This site poses a mixed chemical problem: its helices, loops and a strand set nonpolar side chains beside acidic ones, so a binder has to cover greasy surface while giving nearby carboxylates suitable partners. The target is a DUF1902 domain-containing protein from Pseudohalocynthiibacter aestuariivivens, possibly one domain of it, and the binder is an antibody Fv. None of these binders has been made or assayed, and all structures and binding outcomes are computed.

Target sequence: MKNRLINITATWDGKTGIWVATSTDVQGLAIEAERPEDLESKAETAIANLLGLSDAEALDVIIRFQWIA

Starting design: VH: QVQLVQSGSELKKPGASVRISCKASGYTSTKVSMNWVRQAPGQGLEWMGWIDPETGKPTYAQAFTGRFVFSLDTSVNTAYLQINSLEAGDTAVYYCARREGLFNREFAYWGQGTLVTVSS VL: QSALTQPPSASGSPGQSVTISCTGTSSDVEDLDFVSWYQQHPGSAPKLIIYEATKRPSGVPDRFSGSKSGNTASLTVSGLQAEDEADYYCSSLGSGYRFVFGGGTKLTVL

Computed backbone of the complex, before any changes:
């Protein structure tokens, strides 16, 4: 199987109390959430939509989050 | 949270057909495939395949490429498994199962199972 | 056909630890970093207890732990309790987007 690695940078904004997800691997990704699990879910949905991935194609992708507080 | 509720048990004769339903509720992601898993009495779990909710395209494991038909009715969030020309060896519990998300490999959500008994 | 091999049985006494192995037997099985483990009691559906080799879903006790090394994933149940008596299955993604379950391990608590 060939896997495509997508790295997500999740940065805590202490002034607003939110996590912000961005990525150099996915143009247009900009997701915010108060909780990490919500950020992950929102980011993954956005990535699938931005890249036009089917369910099967998503299984070729590994998403890795780097959390920066 | 996703909940998967399956239709009730079935008692059938060889040669008949059966259709098992699996209704999803809760989380409403329309992209995550529905999987089917068989467990014969006293035996292990056997992945049967999945159906893609966007395209309606089924993928069958090699052992299930004949008499087994996956389908969907997206208007009621329900997946179906039809087994044609039932044989005694089809006696088993059939589960529907769904992954947590598009990028997950784990089956986080399972139906309660549907017992199909094929008996003369 | 299973590309994941588990021992057919395992046992331990209350309070002990038991480890169940899951070994990839096919070159087509995905990296075991994504193996998942399921617990199944008689008459019940399988329940996810470990995903991504080491992670526990909410509500799963921390006495269930997962690890991997090379071509083998392991489930360890520490502090064994009577309710841990169940069948345990590993699973991973195989080639062609086809999922695979191990053959299962019957855990007996003596």
């Amino acid at each position: 199987m060939k896997n495509r690695l997508i790295n997500i940078t999740a940065t805590w904004d202490g002034k607003t109390g939110i996590w912000v997800a961005t990525s150099t691997d996915v143009q247009g990704l900009a997701i915010e959430a108060e909780r990490p699990e919500d950020l992950e879910s929102k980011a993954e949905t956005a990535i699938a939509n931005l890249l036009g991935l089917s369910d099967a194609e998503a299984l070729d992708v590994i998403i890795r989050f780097q959390w920066i507080a | 949270q996703v909940q998967l509720v399956q239709s009730g048990s079935e008692l059938k004769k060889p040669g008949a057909s059966v259709r098992i339903s699996c209704k999803a509720s809760g989380y409403t992601s329309t992209k995550v495939s529905m999987n089917w898993v068989r467990q014969a009495p006293g035996q292990g779990l056997e992945w049967m395949g999945w159906i893609d909710p966007e395209t309606g395209k089924p993928t069958y494991a090699q052992a299930f490429t004949g008499r087994f038909v996956f389908s969907l009715d997206t208007s009621v969030n329900t997946a179906y498994l039809q087994i044609n020309s039932l044989e005694a060896g089809d006696t088993a519990v059939y589960y529907c199962a769904r992954r947590e998300g598009l990028f997950n490999r784990e089956f986080a959500y399972w139906g309660q199972g549907t017992l199909v008994t094929v008996s003369s | 056909q299973s590309a994941l091999t588990q021992p057919p049985s395992a046992s331990g006494s209350p309070g002990q630890s038991v480890t169940i192995s899951c070994t990839g037997t096919s070159s087509d099985v995905e990296d075991l970093d994504f193996v998942s483990w399921y617990q199944q009691h008689p008459g019940s559906a399988p329940k996810l207890i470990i995903y991504e080799a080491t992670k526990r879903p909410s509500g799963v006790p921390d006495r269930f732990s997962g690890s991997k090394s090379g071509n083998t994933a392991s489930l360890t149940v520490s502090g064994l309790q009577a309710e841990d008596e169940a069948d345990y299955y590993c699973s991973s993604l195989g080639s062609g987007y086809r999922f695979v379950f191990g053959g299962g391990t019957k855990l007996t608590v003596l």

Numbering runs sequentially along each chain and follows no antibody scheme. Binder residues are marked heavy-chain or light-chain, and all others belong to the target. Each variant is compared with the baseline, the best design up to that point.

Consider asparagine in place of light-chain Leu93, which is predicted to worsen binding. The leucine, in CDR-L3, lies against target Met1 and Leu59, whereas asparagine keeps no stable contact. A polar amide is probably a poor substitute for hydrocarbon beside these two nonpolar side chains. The leucine stays.

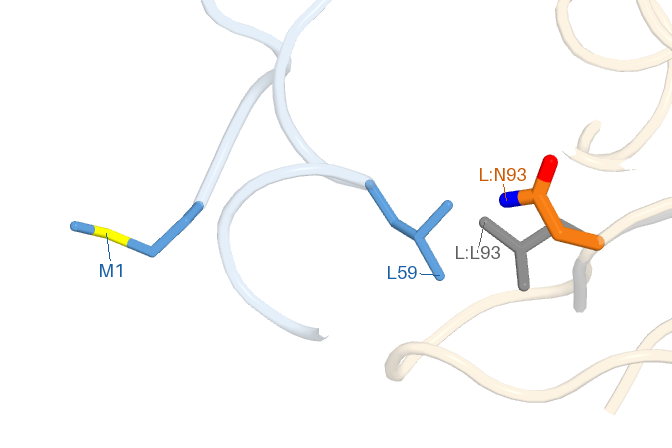
Asparagine in place of light-chain Leu93 near target Met1 and Leu59, with the old side chain gray, the new one orange and the target's residues blue. These views use one predicted model apiece and draw its polar contacts as dashes; the text counts only contacts that most of the models share.

Lysine in place of heavy-chain Ser33, together with arginine in place of light-chain Tyr97, is evaluated next, and the computed call is unfavorable. In CDR-H1, lysine keeps the serine's backbone hydrogen bond to Asp55 and trades the side-chain hydrogen bond for packing and a salt bridge. In CDR-L3, arginine forms a salt bridge with Asp60 and a hydrogen bond to the Ala56 backbone, but gives up the tyrosine's packing against Leu59 and Asp60. Elsewhere, heavy-chain Arg105 loses its hydrogen bond to the Val61 backbone, and light-chain Phe99 leaves Leu59. These losses may outweigh the new charge pairs, although this variant alone cannot assign blame to either change. The baseline stands.

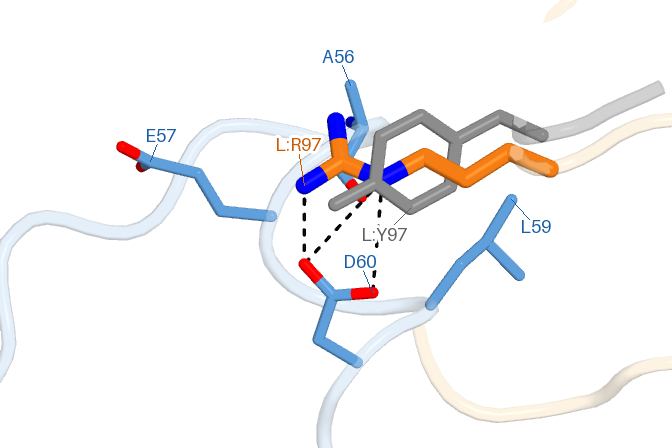
Arginine in place of light-chain Tyr97, with target Ala56, Glu57, Leu59 and Asp60.

With tyrosine in place of heavy-chain Arg99, predicted binding appears greatly diminished. This CDR-H3 arginine forms a salt bridge with Asp55 and rests against Leu59. The tyrosine variant yields no reliable bound structure, so its contacts cannot be read. A neutral ring cannot replace the charge pair, which suggests that the salt bridge helps anchor the complex. The arginine is retained.

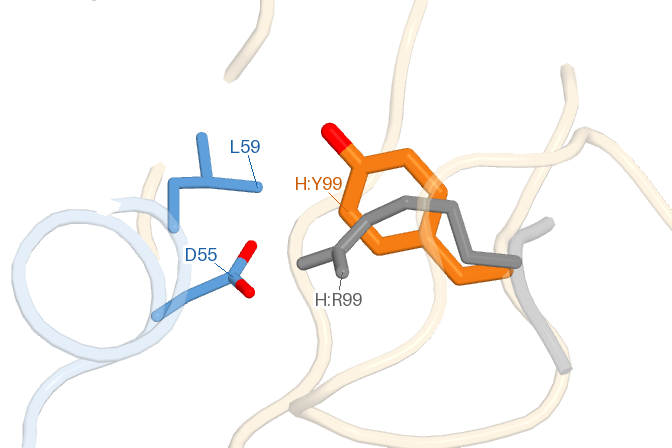
Tyrosine in place of heavy-chain Arg99, with target Asp55 and Leu59.

The modelled outcome of isoleucine in place of heavy-chain Leu102 is essentially no change. Leucine at this CDR-H3 position touches Asp55, while its isomer meets Ala48 and Ala58 instead, and heavy-chain Lys31 also gains contact with Ala48. One set of contacts seems to be exchanged for another of similar worth, and the change is not adopted.

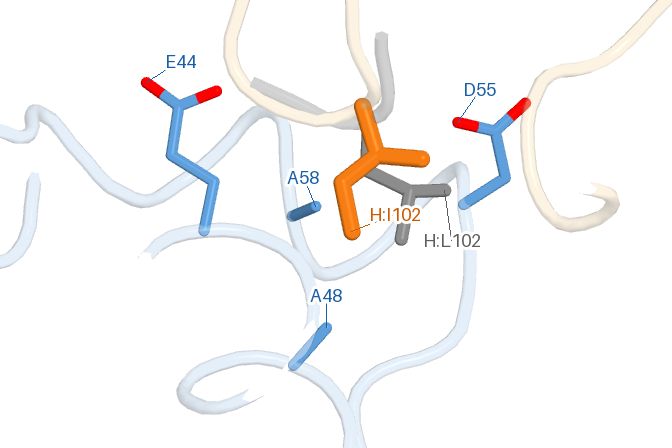
Isoleucine in place of heavy-chain Leu102, with target Glu44, Ala48, Asp55 and Ala58.

For arginine in place of light-chain Tyr97 on its own, predicted binding improves relative to the baseline. Tyrosine lies across Ala56, Leu59 and Asp60 and hydrogen-bonds to the last. Arginine still touches Ala56, adds a hydrogen bond to its backbone and makes a salt bridge with Asp60. A guanidinium group plausibly suits this acidic helical stretch better than a phenol does. The losses at heavy-chain Arg105 and light-chain Phe99 do not recur, which points to the heavy-chain lysine as the liability in the earlier pair. This variant becomes the baseline.

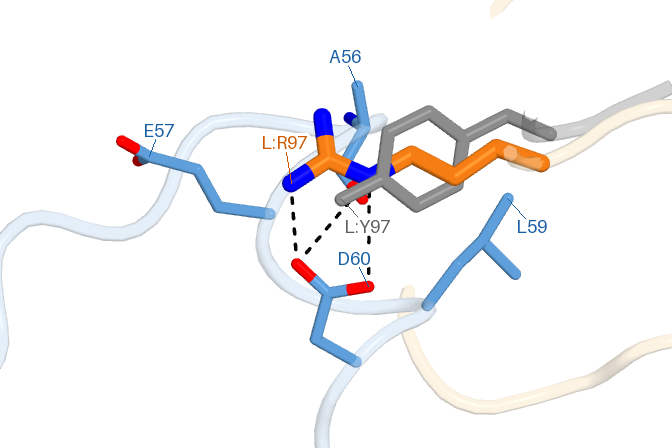
Arginine in place of light-chain Tyr97, shown beside target Ala56, Glu57, Leu59 and Asp60.

Arginine in place of heavy-chain Ser33, combined with alanine in place of heavy-chain Trp50, can be called about neutral for predicted binding. The arginine keeps the backbone hydrogen bond to Asp55, packs against that residue and forms a salt bridge with it. In CDR-H2, alanine is too short to maintain the tryptophan's contacts with Ala56 and Leu59. A gain may be cancelling a loss, or the smaller neighbor may make room for a long side chain, but the two effects are not separated. Neither change is kept.

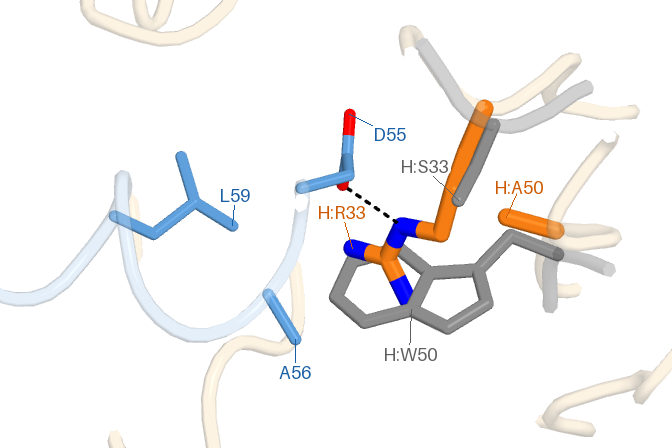
Arginine in place of heavy-chain Ser33 and alanine in place of heavy-chain Trp50, with target Asp55, Ala56 and Leu59.

Consider asparagine in place of heavy-chain Ser33, which is expected to leave binding much as it is. Like serine, it hydrogen-bonds to Asp55 through both backbone and side chain, and it adds some packing. Either small polar residue apparently serves this carboxylate, so the baseline keeps serine.

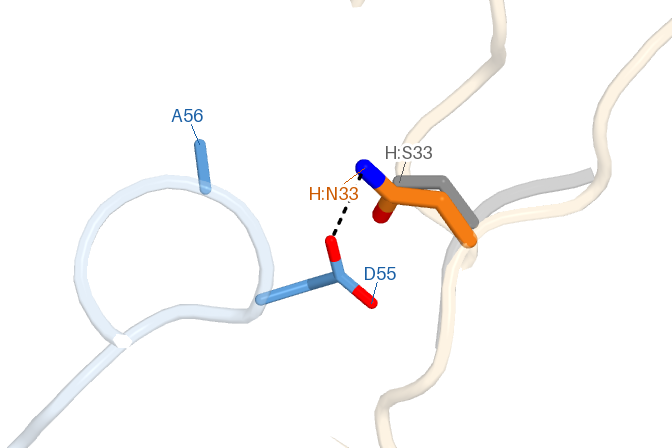
Asparagine in place of heavy-chain Ser33, with target Asp55 and Ala56.

Alanine in place of light-chain Ser95 receives a neutral computed call. The serine, in CDR-L3, only grazes Met1, and alanine has no lasting contact. The hydroxyl probably contributes little to the interface, and the baseline is unchanged.

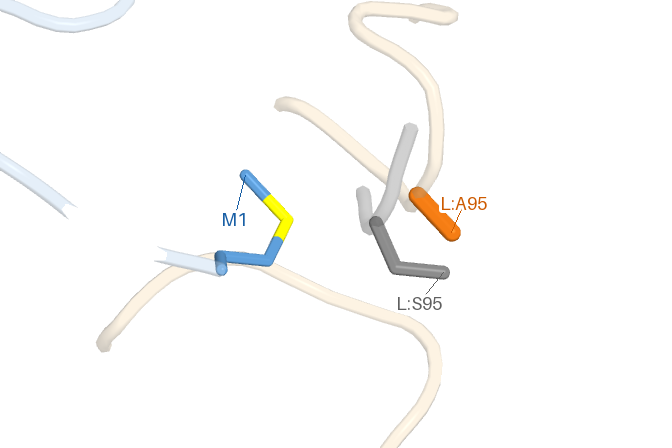
Alanine in place of light-chain Ser95, with target Met1.

In the presence of histidine in place of heavy-chain Val32 and tryptophan in place of heavy-chain Phe103, modelled binding appears diminished. The phenylalanine, in CDR-H3, sits in a largely nonpolar patch formed by Glu44, Ala48, Leu53, Ala58, Val61 and Ile63. Tryptophan keeps these contacts, reaches Ile47 and hydrogen-bonds to the Glu44 backbone. In CDR-H1, histidine forms a hydrogen bond to Asp55, which valine only brushes. Heavy-chain Arg99 gains a hydrogen bond to the Asp55 backbone and light-chain Arg97 packs against Leu59 and Asp60, while heavy-chain Trp50 loses Leu59. These mostly added contacts do not explain the decline, and neither change can be singled out. Both are dropped.

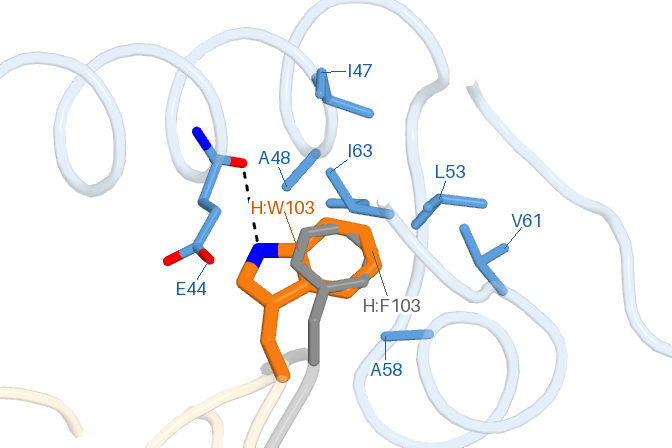
Tryptophan in place of heavy-chain Phe103, with target Glu44, Ile47, Ala48, Leu53, Ala58, Val61 and Ile63.

The predicted outcome of tyrosine in place of heavy-chain Phe103 is a loss. Tyrosine forms hydrogen bonds to the backbone of Glu44 and Ala48, but no longer packs against Ala48 or Leu53 as phenylalanine does. Burying a polar group means stripping away its water, and the new bonds may not repay that cost and the lost packing. A preference for a wholly nonpolar ring would also fit the tryptophan variant. Phenylalanine remains.

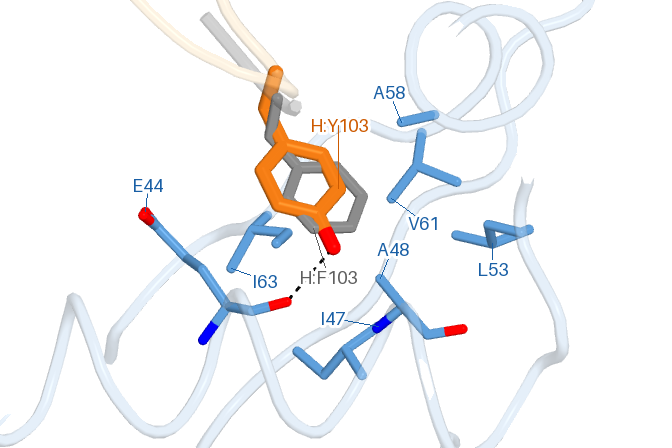
Tyrosine in place of heavy-chain Phe103, with target Glu44, Ala48, Leu53, Val61 and Ile63 among the residues drawn.

For tryptophan in place of light-chain Asp28, computed binding remains about level with the baseline. Neither residue holds a contact with the target from this CDR-L1 position, which probably explains why so large a chemical difference has so little effect. The change is set aside.

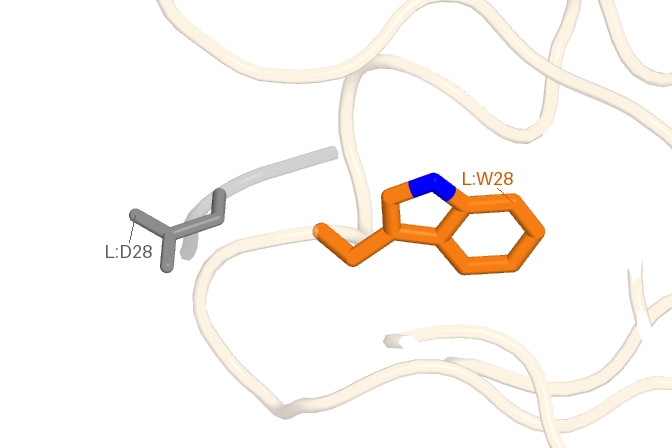
Tryptophan in place of light-chain Asp28, with the old binder laid onto the new pose and no target residue close enough to be drawn.

Isoleucine in place of light-chain Phe34 rates as roughly neutral for predicted binding. The CDR-L1 phenylalanine lies against Ile62 in the target's strand, and the smaller isoleucine scarcely reaches it. Close packing here seems to add little, and the baseline stands.

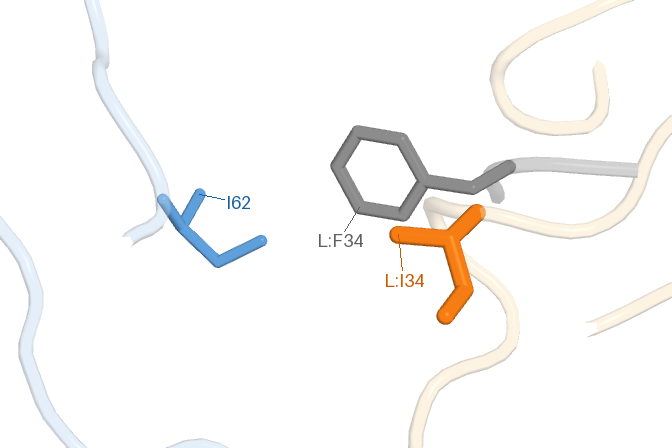
Isoleucine in place of light-chain Phe34, with target Ile62.

Consider asparagine in place of heavy-chain Lys31, which is predicted to make little difference to binding. The CDR-H1 lysine makes only glancing contact with Asn49, Leu53 and Asp55, and asparagine makes none that persists. With no salt bridge to lose, the charge appears dispensable. The change is not carried forward.

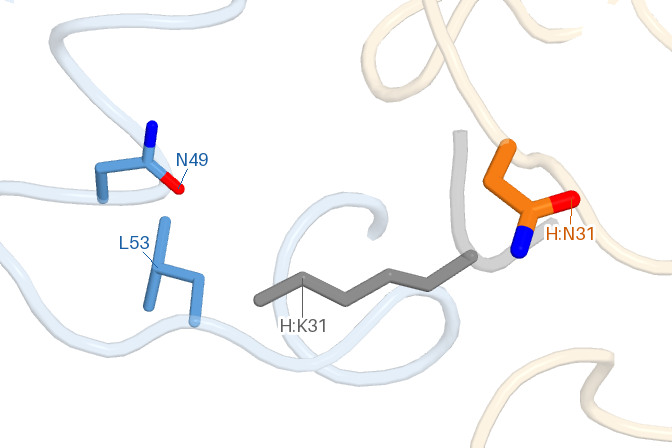
Asparagine in place of heavy-chain Lys31, with target Asn49 and Leu53.

Methionine in place of heavy-chain Leu102, together with leucine in place of light-chain Asp31, receives a favorable computed call. The heavy-chain leucine touches only Asp55, whereas methionine spans Ala48, Ser54, Asp55 and Ala58. Its flexible, unbranched side chain may let it cover at once the surfaces that leucine and isoleucine reach separately. The light-chain position, in CDR-L1, has no stable contact before or after, although removing a negative charge could help against an acidic target. Neither change is tested alone, so the credit belongs to the pair, and both enter the baseline.

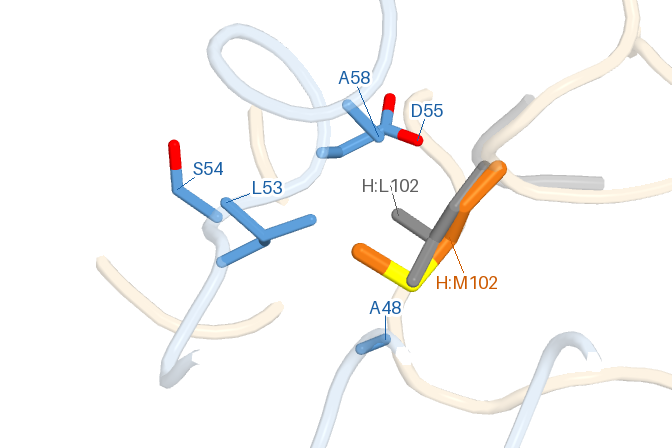
Methionine in place of heavy-chain Leu102, with target Ala48, Leu53, Ser54, Asp55 and Ala58.

With phenylalanine in place of heavy-chain Val32 and phenylalanine in place of light-chain Leu31, predicted binding appears diminished. The heavy-chain ring only skims Asp55, as valine does, and the light-chain ring makes a faint new contact with Asn3. These contacts do not account for the loss. Both variants that enlarge heavy-chain Val32 fare worse, but each carries a second change, so a size limit there remains conjecture. Neither phenylalanine is kept.

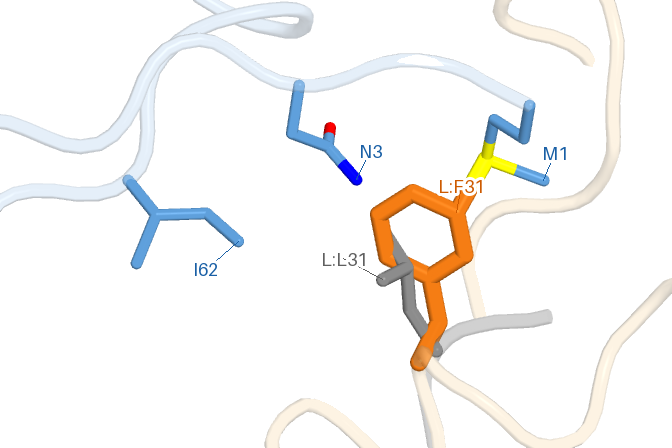
Phenylalanine in place of light-chain Leu31, with target Met1, Asn3 and Ile62.

The best design overall carries arginine in place of light-chain Tyr97, methionine in place of heavy-chain Leu102 and leucine in place of light-chain Asp31. It is predicted to bind far better than the starting design, with moderate confidence in the modelled interface.

Final design: VH: QVQLVQSGSELKKPGASVRISCKASGYTSTKVSMNWVRQAPGQGLEWMGWIDPETGKPTYAQAFTGRFVFSLDTSVNTAYLQINSLEAGDTAVYYCARREGMFNREFAYWGQGTLVTVSS VL: QSALTQPPSASGSPGQSVTISCTGTSSDVELLDFVSWYQQHPGSAPKLIIYEATKRPSGVPDRFSGSKSGNTASLTVSGLQAEDEADYYCSSLGSGRRFVFGGGTKLTVL

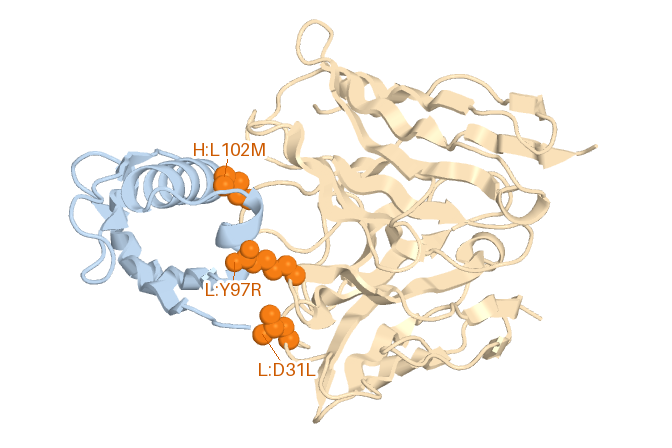
The whole final complex, with the target pale blue, the binder pale orange and the side chains that differ from the start as orange spheres.

For this target, the predictions favor an arginine at each of two aspartates: heavy-chain Arg99 at Asp55, supported by a small polar residue at heavy-chain position 33, and light-chain Arg97 at Asp60. They favor phenylalanine at heavy-chain position 103 in the patch around Leu53, Val61 and Ile63, with flexible methionine beside it at heavy-chain position 102, as tested together with light-chain Leu31. Target Leu59 appears to want nonpolar cover, supplied by light-chain Leu93 and Phe99 and heavy-chain Trp50, while heavy-chain Arg105 hydrogen-bonds to the backbone of Leu59 and Val61. The predictions disfavor tyrosine in place of heavy-chain Arg99 or Phe103, asparagine in place of light-chain Leu93 and, less directly, lysine in place of heavy-chain Ser33. Extra hydrogen bonds or salt bridges do not reliably help when they come at the expense of existing contacts, and the single changes tried at the rim of the site leave predicted binding about the same.